Q: A tryptophan, the only one in the target, sits in a loop at the binding site. What protein is this, and what faces it?

A: The target is a putative proteic killer suppression protein from Microbacterium, possibly just one domain of it, and the binder is an antibody Fv. All structures and effects on binding here are computed, not measured.

Q: These are the sequences.

Target: MQLQFGDEELEHLAYETVSGADGWPAPLLRRYRRVLQMISAATSPADLEALLSLRVLSAPSGVASGATLRIDDEHRLRVSYPRVNSGAVAVIEAVEQD

Starting antibody: VH: QVQLVQSGAEVKKPGSSVKVSCKASGGISRYYNASWVRQAPGQGLEWMGWINRRRGITNYAQKFQGRVIITADESSNTAYMELNSLKSEDTAVYYCAKINGIFDSSTETINNLVFEIWGQGTMVTVSS VL: DIVLTQTPLSLPVSLGDQASISCRSSQSLVDSNGITSLHWYLQKPGQSPKLLIYKLSNRESGVPDRFSGSGSGTDFTLKISRVEAEDLGVYFCSQGLSGESVTFGAGTKLELK

Folding the sequences together gives this model.
Amino acid sequence: MQLQFGDEELEHLAYETVSGADGWPAPLLRRYRRVLQMISAATSPADLEALLSLRVLSAPSGVASGATLRIDDEHRLRVSYPRVNSGAVAVIEAVEQD
Amino acid sequence: QVQLVQSGAEVKKPGSSVKVSCKASGGISRYYNASWVRQAPGQGLEWMGWINRRRGITNYAQKFQGRVIITADESSNTAYMELNSLKSEDTAVYYCAKINGIFDSSTETINNLVFEIWGQGTMVTVSS
Amino acid sequence: DIVLTQTPLSLPVSLGDQASISCRSSQSLVDSNGITSLHWYLQKPGQSPKLLIYKLSNRESGVPDRFSGSGSGTDFTLKISRVEAEDLGVYFCSQGLSGESVTFGAGTKLELK
């Protein structure tokens, strides 16, 4: 799926070199980026949810849908899947701490 | 969970200024975009402005342009809203909120703006 | 500024009723990527607003599935399939299409008959 970001800090953390007190712990950053790679490689929300079925915390239904995915024991990723005319898009909305 | 904790209630005289603080805690990122919204007693919600903390860019609602100053302190993870030249009609609860959205560098705006998490509110009473 | 008109302003209900709240925008809220920038908040008595629904129909974390949002580019509806006591309060729609101007509807008070 094509990635978009609902928060510019999440885009910065996905692609940019981060350091110092303003960045995430390195293990969290690696897991975040790995989950993004999985989302990017998936062809649809259903394919992603089947791959991550044990890690999906919620998968609400509706006209537009989203999911909450486990990153690690303490963090989860919110994703939305807007309806678009072509292709599949996943919007990275937030990283939340339990 | 990210929590936003605001400074306490204030009583002000007309013509004075107020500065309300909003401290984020419990989050994993120090960079959050903040916005301020007010609610007069028994009234609806009125957007005042936002700050993009990483870029130091602000945008203010036209009604408050020239009277409001929104700032942030990265070292304390705190945003501030200062409202000058207070009038009795400025009596309201002032909320800070963490906002999500897409920054557009060409227009320097946060688009698709949503108020994700709200502070508890700060009552500001303006009376003589 | 984009004007949001909510109807009704007051909605008396009994517990277990279905409730439907309308929000109409003076302009389309659909961006160039097809994303609809219309959101719903609930303000319970004595509390700050809380996000319920974002970008038309996405439920925020912890929001029960009895809440659903739908609509077109200018005409939007929030539905509650079975009203519970915890759902009482004032519902606001909001648009954030461009962060140069963010606006709210006037609110709909959901209250017991």
């Amino acid at each position: 799926m094509q990635l978009q970001f609902g928060d510019e800090e999440l885009e910065h953390l996905a692609y940019e070199t981060v350091s110092g007190a303003d960045g995430w712990p390195a293990p969290l950053l690696r897991r975040y980026r790995r989950v993004l790679q999985m989302i990017s490689a998936a062809t649809s929300p259903a394919d992603l949810e089947a791959l991550l079925s044990l890690r999906v915390l919620s998968a609400p239904s509706g006209v537009a849908s989203g999911a909450t995915l486990r990153i690690d024991d303490e963090h989860r990723l919110r994703v939305s899947y807007p309806r678009v005319n072509s292709g599949a898009v996943a919007v990275i909305e937030a990283v939340e701490q339990d | 969970q990210v929590q936003l904790v605001q400074s306490g209630a204030e009583v002000k005289k007309p013509g004075s200024s107020v500065k309300v603080s909003c401290k984020a805690s419990g989050g994993i990122s120090r960079y959050y975009n903040a916005s301020w919204v007010r609610q007069a007693p028994g009234q609806g919600l009125e957007w005042m402005g936002w700050i993009n903390r990483r870029r130091g860019i602000t945008n203010y609602a036209q009604k408050f342009q020239g009277r409001v100053i929104i700032t942030a302190d990265e070292s304390s993870n705190t945003a501030y809203m200062e409202l000058n030249s207070l009038k009795s009609e400025d009596t309201a609860v002032y909320y800070c909120a963490k906002i999500n959205g897409i920054f557009d560098s060409s227009t320097e705006t946060i688009n698709n703006l949503v108020f994700e998490i709200w502070g508890q509110g700060t009552m500001v009473t303006v009376s003589s | 500024d984009i004007v949001l008109t909510q109807t009704p302003l007051s909605l008396p209900v009994s517990l277990g009723d279905q409730a439907s709240i309308s929000c109409r925008s003076s302009q389309s809220l659909v961006d160039s990527n097809g994303i609809t920038s219309l959101h719903w908040y609930l303000q319970k008595p004595g509390q700050s607003p809380k996000l319920l629904i974002y970008k038309l129909s996405n439920r925020e974390s912890g929001v029960p599935d009895r809440f659903s949002g739908s609509g077109s580019g200018t005409d939007f509806t929030l539905k509650i399939s079975r009203v519970e006591a915890e759902d009482l309060g004032v519902y606001f729609c909001s648009q954030g299409l461009s962060g140069e101007s963010v606006t709210f509807g006037a609110g709909t008070k959901l209250e017991l008959k």

How do they meet?

A: Numbering runs sequentially along each chain. HC and LC mark the antibody's heavy and light chains, and unmarked residues are the target's. The heavy chain covers Trp24 and the acidic run of Asp7, Glu8 and Glu9, while the light chain reaches Arg78, Pro82 and Glu93. Each round starts from the best design so far and is compared with it.

Q: The first round is HC Phe103Glu, in CDR-H3. What happens?

A: It ranks far lower. The phenylalanine lies against Glu8, and with glutamate the complex cannot be modelled reliably. Trading a ring for a negative charge beside an acid probably costs packing and adds repulsion.

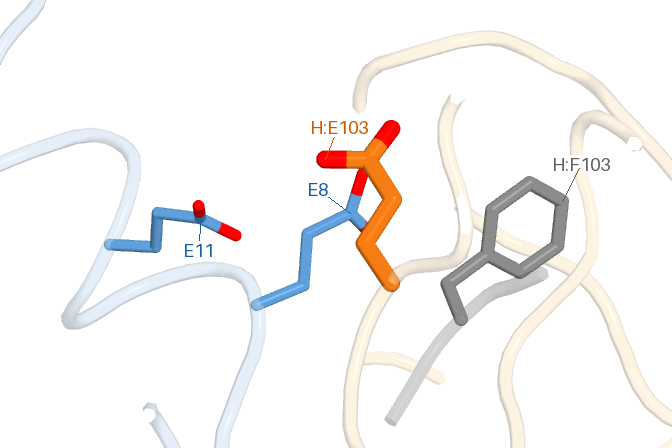
HC Phe103Glu near Glu8 and Glu11, with the old side chain gray, the new one orange and target residues blue. Each close-up shows one of several predicted models, with close polar atoms joined by dashes; the text follows the consensus of the predictions, so the two can differ.

Q: And HC Asn100Asp, in the same loop?

A: That is predicted to weaken binding greatly. The asparagine grazes Gly6, Asp7 and Glu93, and the variant has no dependable placement. The shape hardly changes, so charge is the likely problem.

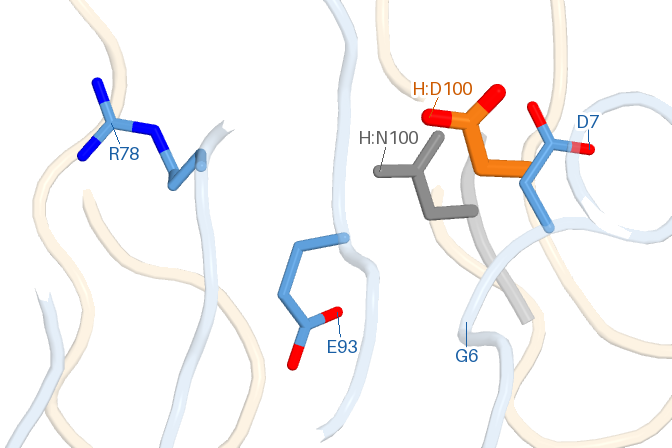
HC Asn100Asp with Gly6, Asp7, Arg78 and Glu93.

Q: What about HC Asn100Tyr?

A: The ranking is about level. Tyrosine rests on Asp7, but HC Ile28 leaves Val95 and LC Glu60 loses its salt bridge to Arg78. Neutral bulk seems tolerable here, and asparagine stays.

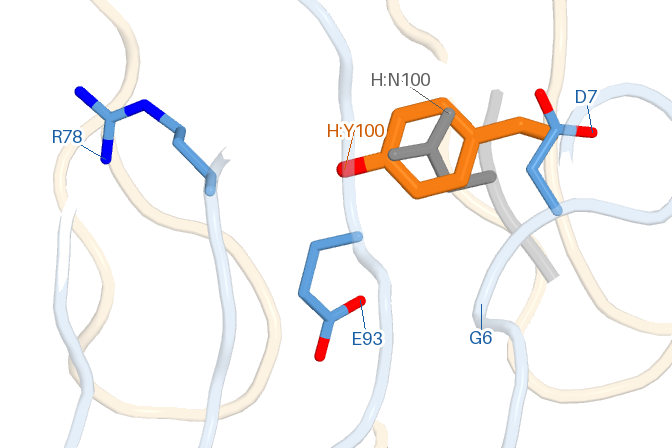
HC Asn100Tyr with Gly6, Asp7, Arg78 and Glu93.

Q: How does HC Gly101Arg, next door, fare?

A: It is predicted to bind more weakly. The glycine's backbone hydrogen-bonds to that of Gly6, while the arginine variant's position is uncertain. Such a close approach may leave no room for a side chain, even one that complements the nearby acids.

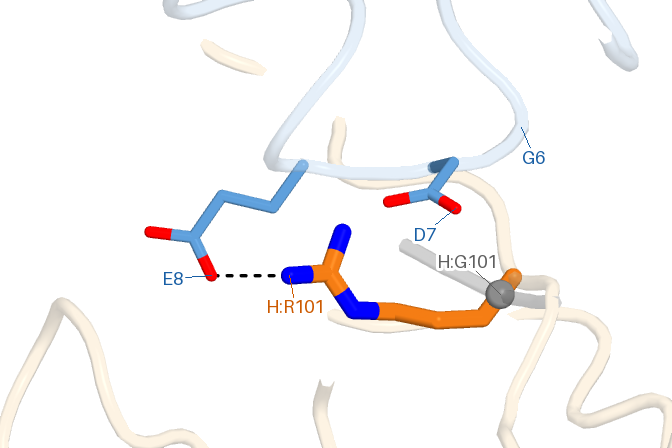
HC Gly101Arg with Gly6, Asp7 and Glu8.

Q: And HC Ile102Tyr, one step along?

A: It ranks about the same, so isoleucine remains. Isoleucine sits against Phe5, whereas tyrosine only brushes Phe5, Gly6 and Glu11. LC Arg59 gains a backbone hydrogen bond to Arg78, but the LC Glu60 salt bridge goes, as does HC Ile28's contact with His75.

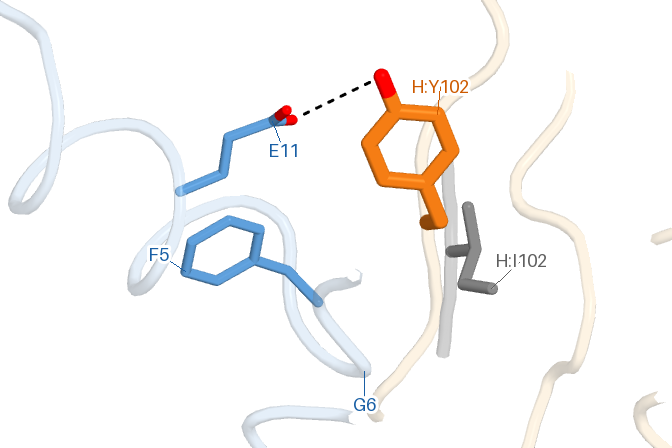
HC Ile102Tyr with Phe5, Gly6 and Glu11.

Q: In CDR-H2, what does HC Arg54Asn do?

A: The change is predicted to weaken binding. Arginine pairs with Glu9 and leans on His12, and without it no trustworthy arrangement emerges. Asparagine presumably lacks the reach and charge.

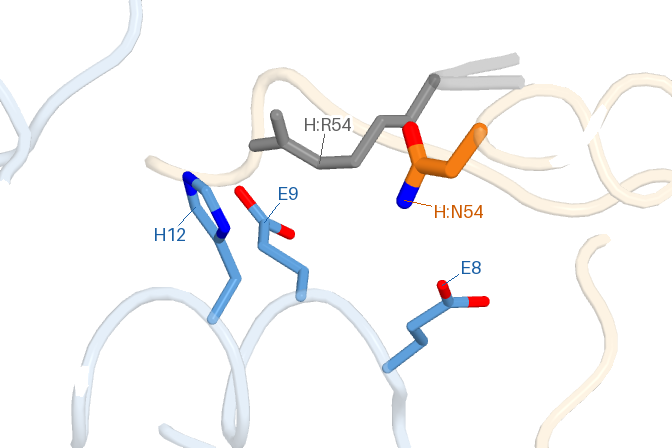
HC Arg54Asn with Glu8, Glu9 and His12.

Q: What if HC Arg55Gln comes with LC Gly34Ala/Ile35Val, in CDR-L1?

A: Together they rank lower. Originally HC Arg55 forms a salt bridge with Glu8, LC Gly34 skims Arg83 and LC Ile35 meets Pro82. The new complex is too uncertain to read. Lost charge or reduced packing could matter, but no single change can be blamed.

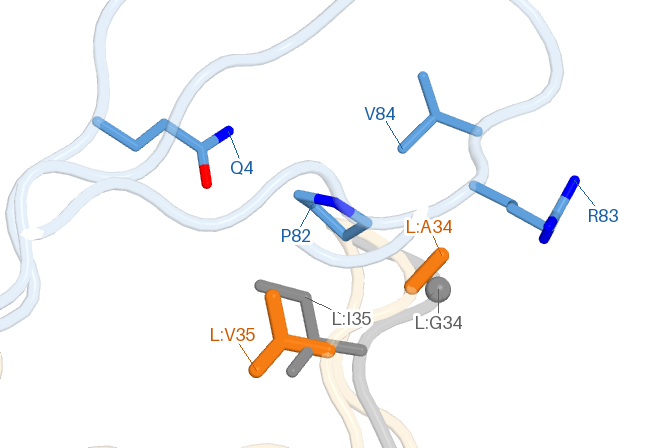
LC Gly34Ala/Ile35Val with Gln4, Pro82, Arg83 and Val84.

Q: How about LC Ser61Glu, in CDR-L2?

A: Predicted binding is essentially unchanged, and the change is not kept. Serine has slight contact with Arg78 and Glu96. Glutamate forms a salt bridge with Arg76 but presses against Glu96, so attraction and repulsion may cancel.

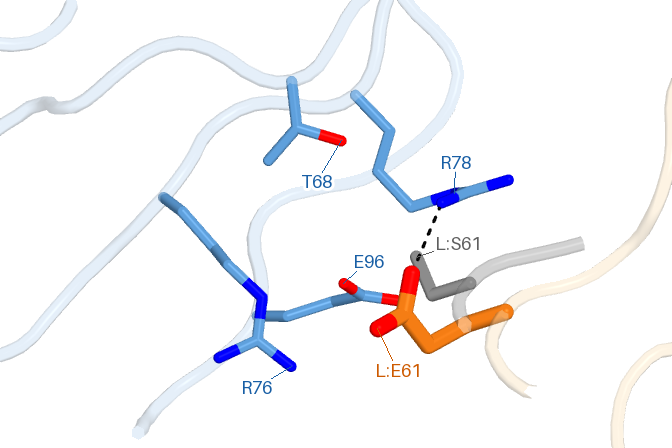
LC Ser61Glu with Thr68, Arg76, Arg78 and Glu96.

Q: Back in CDR-H3, what comes of HC Ile102Trp?

A: This variant ranks lower. Isoleucine's contact with Phe5 gives way to a poorly defined complex. Since tyrosine is tolerated, the larger double ring may simply exceed the space.

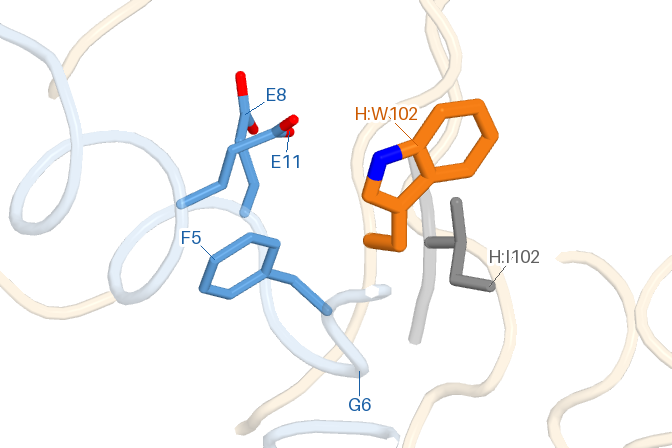
HC Ile102Trp with Phe5, Gly6, Glu8 and Glu11.

Q: And HC Ser29Thr/Glu116Asp together with LC Ser61Gln?

A: The set is predicted to bind more tightly and becomes the best design so far. In CDR-H1, HC Ser29 only grazes Trp24, whereas threonine settles against Glu9. HC Asp116, in CDR-H3, gives up faint contacts with Arg78 and Ala94, and LC Gln61 stays as peripheral as serine. Nearby, HC Arg30 reaches Asp22, and HC Ile28 gains a backbone hydrogen bond to Trp24 while leaving His75. The credit cannot be divided among the changes.

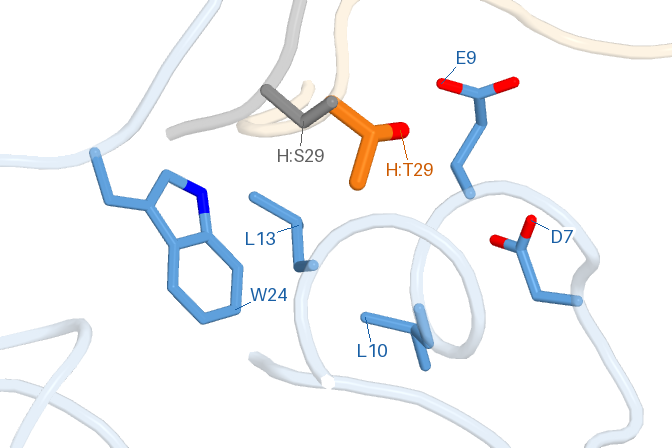
HC Ser29Thr with Asp7, Glu9, Leu10, Leu13 and Trp24.

Q: What does HC Thr29Leu do from there?

A: It ranks higher and is carried forward. Leucine keeps the contact with Glu9, while HC Lys98 gains a salt bridge to Asp7 and LC Ser32 a backbone hydrogen bond to Asn85. A larger nonpolar group may fit the hydrocarbon part of Glu9 better and help seat the other loops.

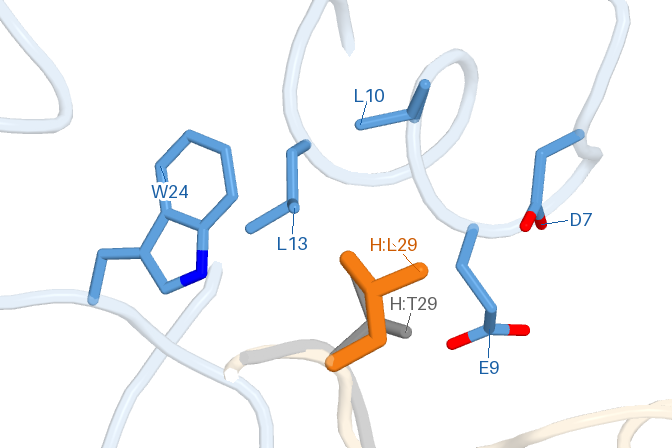
HC Thr29Leu with Asp7, Glu9, Leu10, Leu13 and Trp24.

Q: And HC Leu29Met?

A: Methionine is predicted to bind much more weakly. It extends beyond Glu9 to Leu10, Leu13 and Trp24, and other contacts appear, although the LC Ser32 bond is lost. The contacts do not explain so large a drop; perhaps leucine's branched, less flexible shape matters.

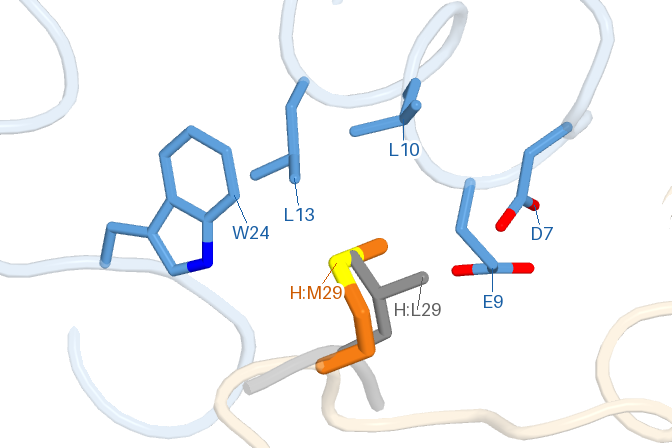
HC Leu29Met with Asp7, Glu9, Leu10, Leu13 and Trp24.

Q: What about LC Val102Ile, in CDR-L3?

A: It is predicted to strengthen binding, making this the best design so far. Neither side chain holds a contact with the target, so the effect is probably indirect. HC Arg54 now lies along Glu9, HC Ile102 meets Val91 and LC Asn33 hydrogen-bonds to Gln4. Meanwhile HC Asn100 lets go of Gly6 and Glu93, and LC Ser32 of Asn85.

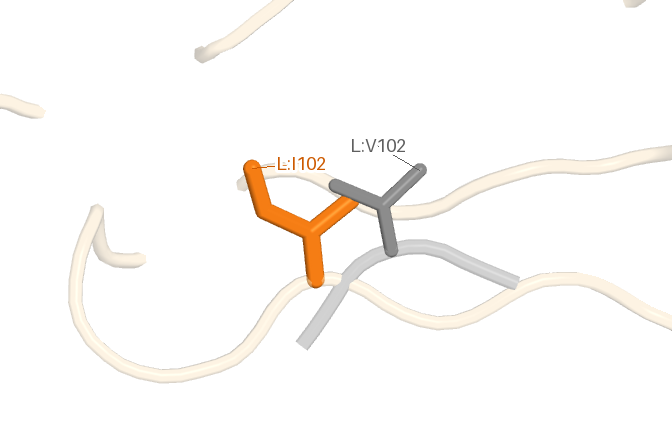
LC Val102Ile, with no target residue near enough to draw.

Q: How does HC Arg54His compare?

A: It ranks lower. Arginine by now forms salt bridges with both Glu9 and Asp22. Histidine touches Glu8 and His12 but makes neither bridge, and the LC Asn33 bond to Gln4 disappears. As with asparagine, a shorter, largely neutral side chain seems a poor match for these acids.

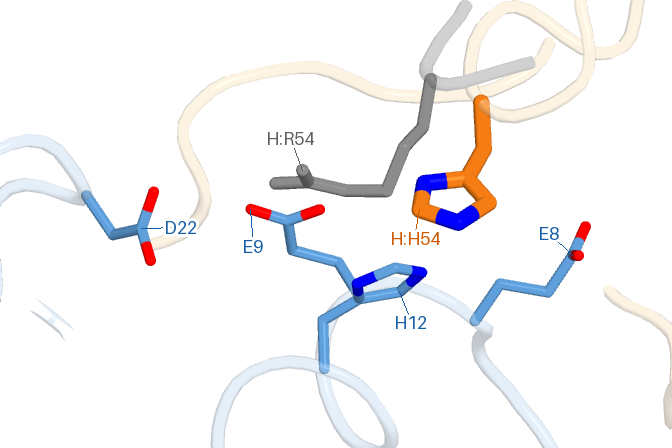
HC Arg54His with Glu8, Glu9, His12 and Asp22.

Q: And HC Leu29His, in CDR-H1?

A: Predicted binding is far weaker. Histidine finds no lasting contact where leucine meets Glu9. HC Tyr31 and HC Arg54 also lose their packing on Glu9, and the bridge from HC Arg54 to Asp22 breaks. Despite new contacts elsewhere, the polar ring appears to unsettle this cluster.

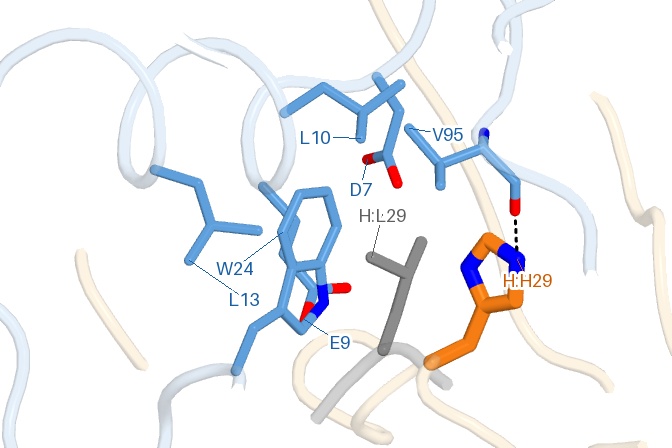
HC Leu29His with Asp7, Glu9, Leu10, Leu13, Trp24 and Val95.

Q: What follows from HC Arg54Val with LC Asn33Leu/Ile35Val?

A: The combination ranks far lower. It replaces the side chains that bridge to Glu9 and Asp22, hydrogen-bond to Gln4 and cover Pro82, and the prediction settles on no clear complex. That fits the other replacements of HC Arg54, though the light-chain changes may contribute.

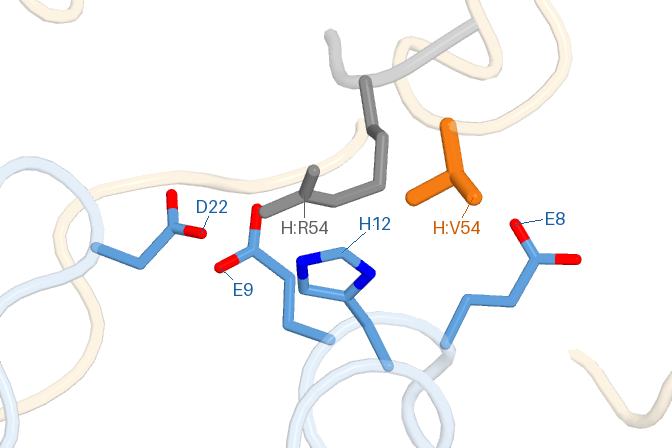
HC Arg54Val with Glu8, Glu9, His12 and Asp22.

Q: And HC Gly101Pro, in CDR-H3?

A: Proline is predicted to weaken binding sharply. The backbone hydrogen bond moves from Gly6 to Glu8, HC Lys98 loses Asp7, and HC Ile102 comes off Gln4 and Val91. Taken with the arginine result, this suggests the loop relies on glycine's small size and flexibility.

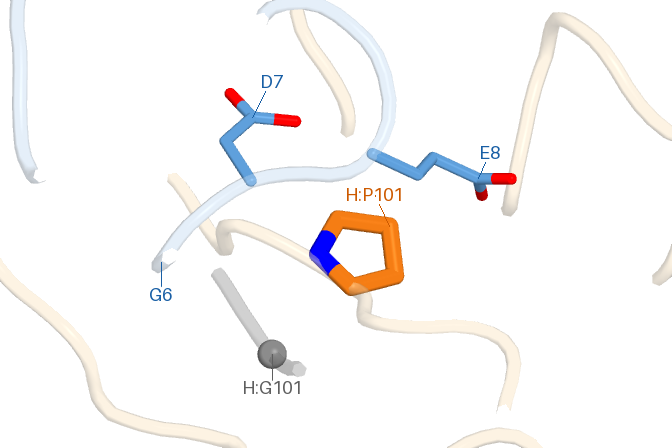
HC Gly101Pro with Gly6, Asp7 and Glu8.

Q: Which design is best overall?

A: The one carrying HC Ser29Leu/Glu116Asp and LC Ser61Gln/Val102Ile. It ranks far higher than the start, and its interface is predicted with confidence.

Final antibody: VH: QVQLVQSGAEVKKPGSSVKVSCKASGGILRYYNASWVRQAPGQGLEWMGWINRRRGITNYAQKFQGRVIITADESSNTAYMELNSLKSEDTAVYYCAKINGIFDSSTETINNLVFDIWGQGTMVTVSS VL: DIVLTQTPLSLPVSLGDQASISCRSSQSLVDSNGITSLHWYLQKPGQSPKLLIYKLSNREQGVPDRFSGSGSGTDFTLKISRVEAEDLGVYFCSQGLSGESITFGAGTKLELK

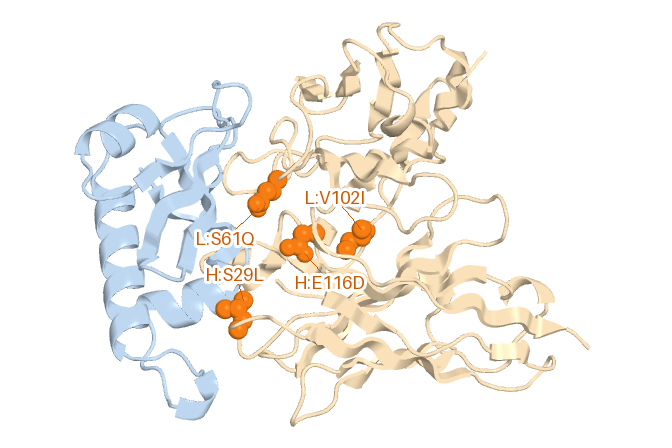
The whole final complex, with the target pale blue, the binder pale orange and side chains that differ from the start as orange spheres.

Q: So what does this target want from a binder?

A: The predictions favor positive charges facing its acids: HC Arg54 at Glu9 and Asp22, with the modelled interface also pairing HC Arg30 with Asp22, HC Arg55 with Glu8, HC Lys98 with Asp7 and LC Lys55 with Glu93. They favor nonpolar packing alongside, from HC Leu29 on Glu9 and HC Phe103 on Glu8, and a glycine at HC 101 for the backbone bond to Gly6.

HC Ile28 on Trp24, LC Asn33 at Gln4, LC Ile35 on Pro82 and LC Glu60 at Arg78 round out the site, though none is changed alone. Away from the target, isoleucine is preferred to valine at LC 102.

The predictions disfavor acids at HC 100 or 103, shorter neutral residues at HC 54, arginine or proline at HC 101, tryptophan at HC 102, and methionine or histidine at HC 29, even where the newcomer touches more of the target.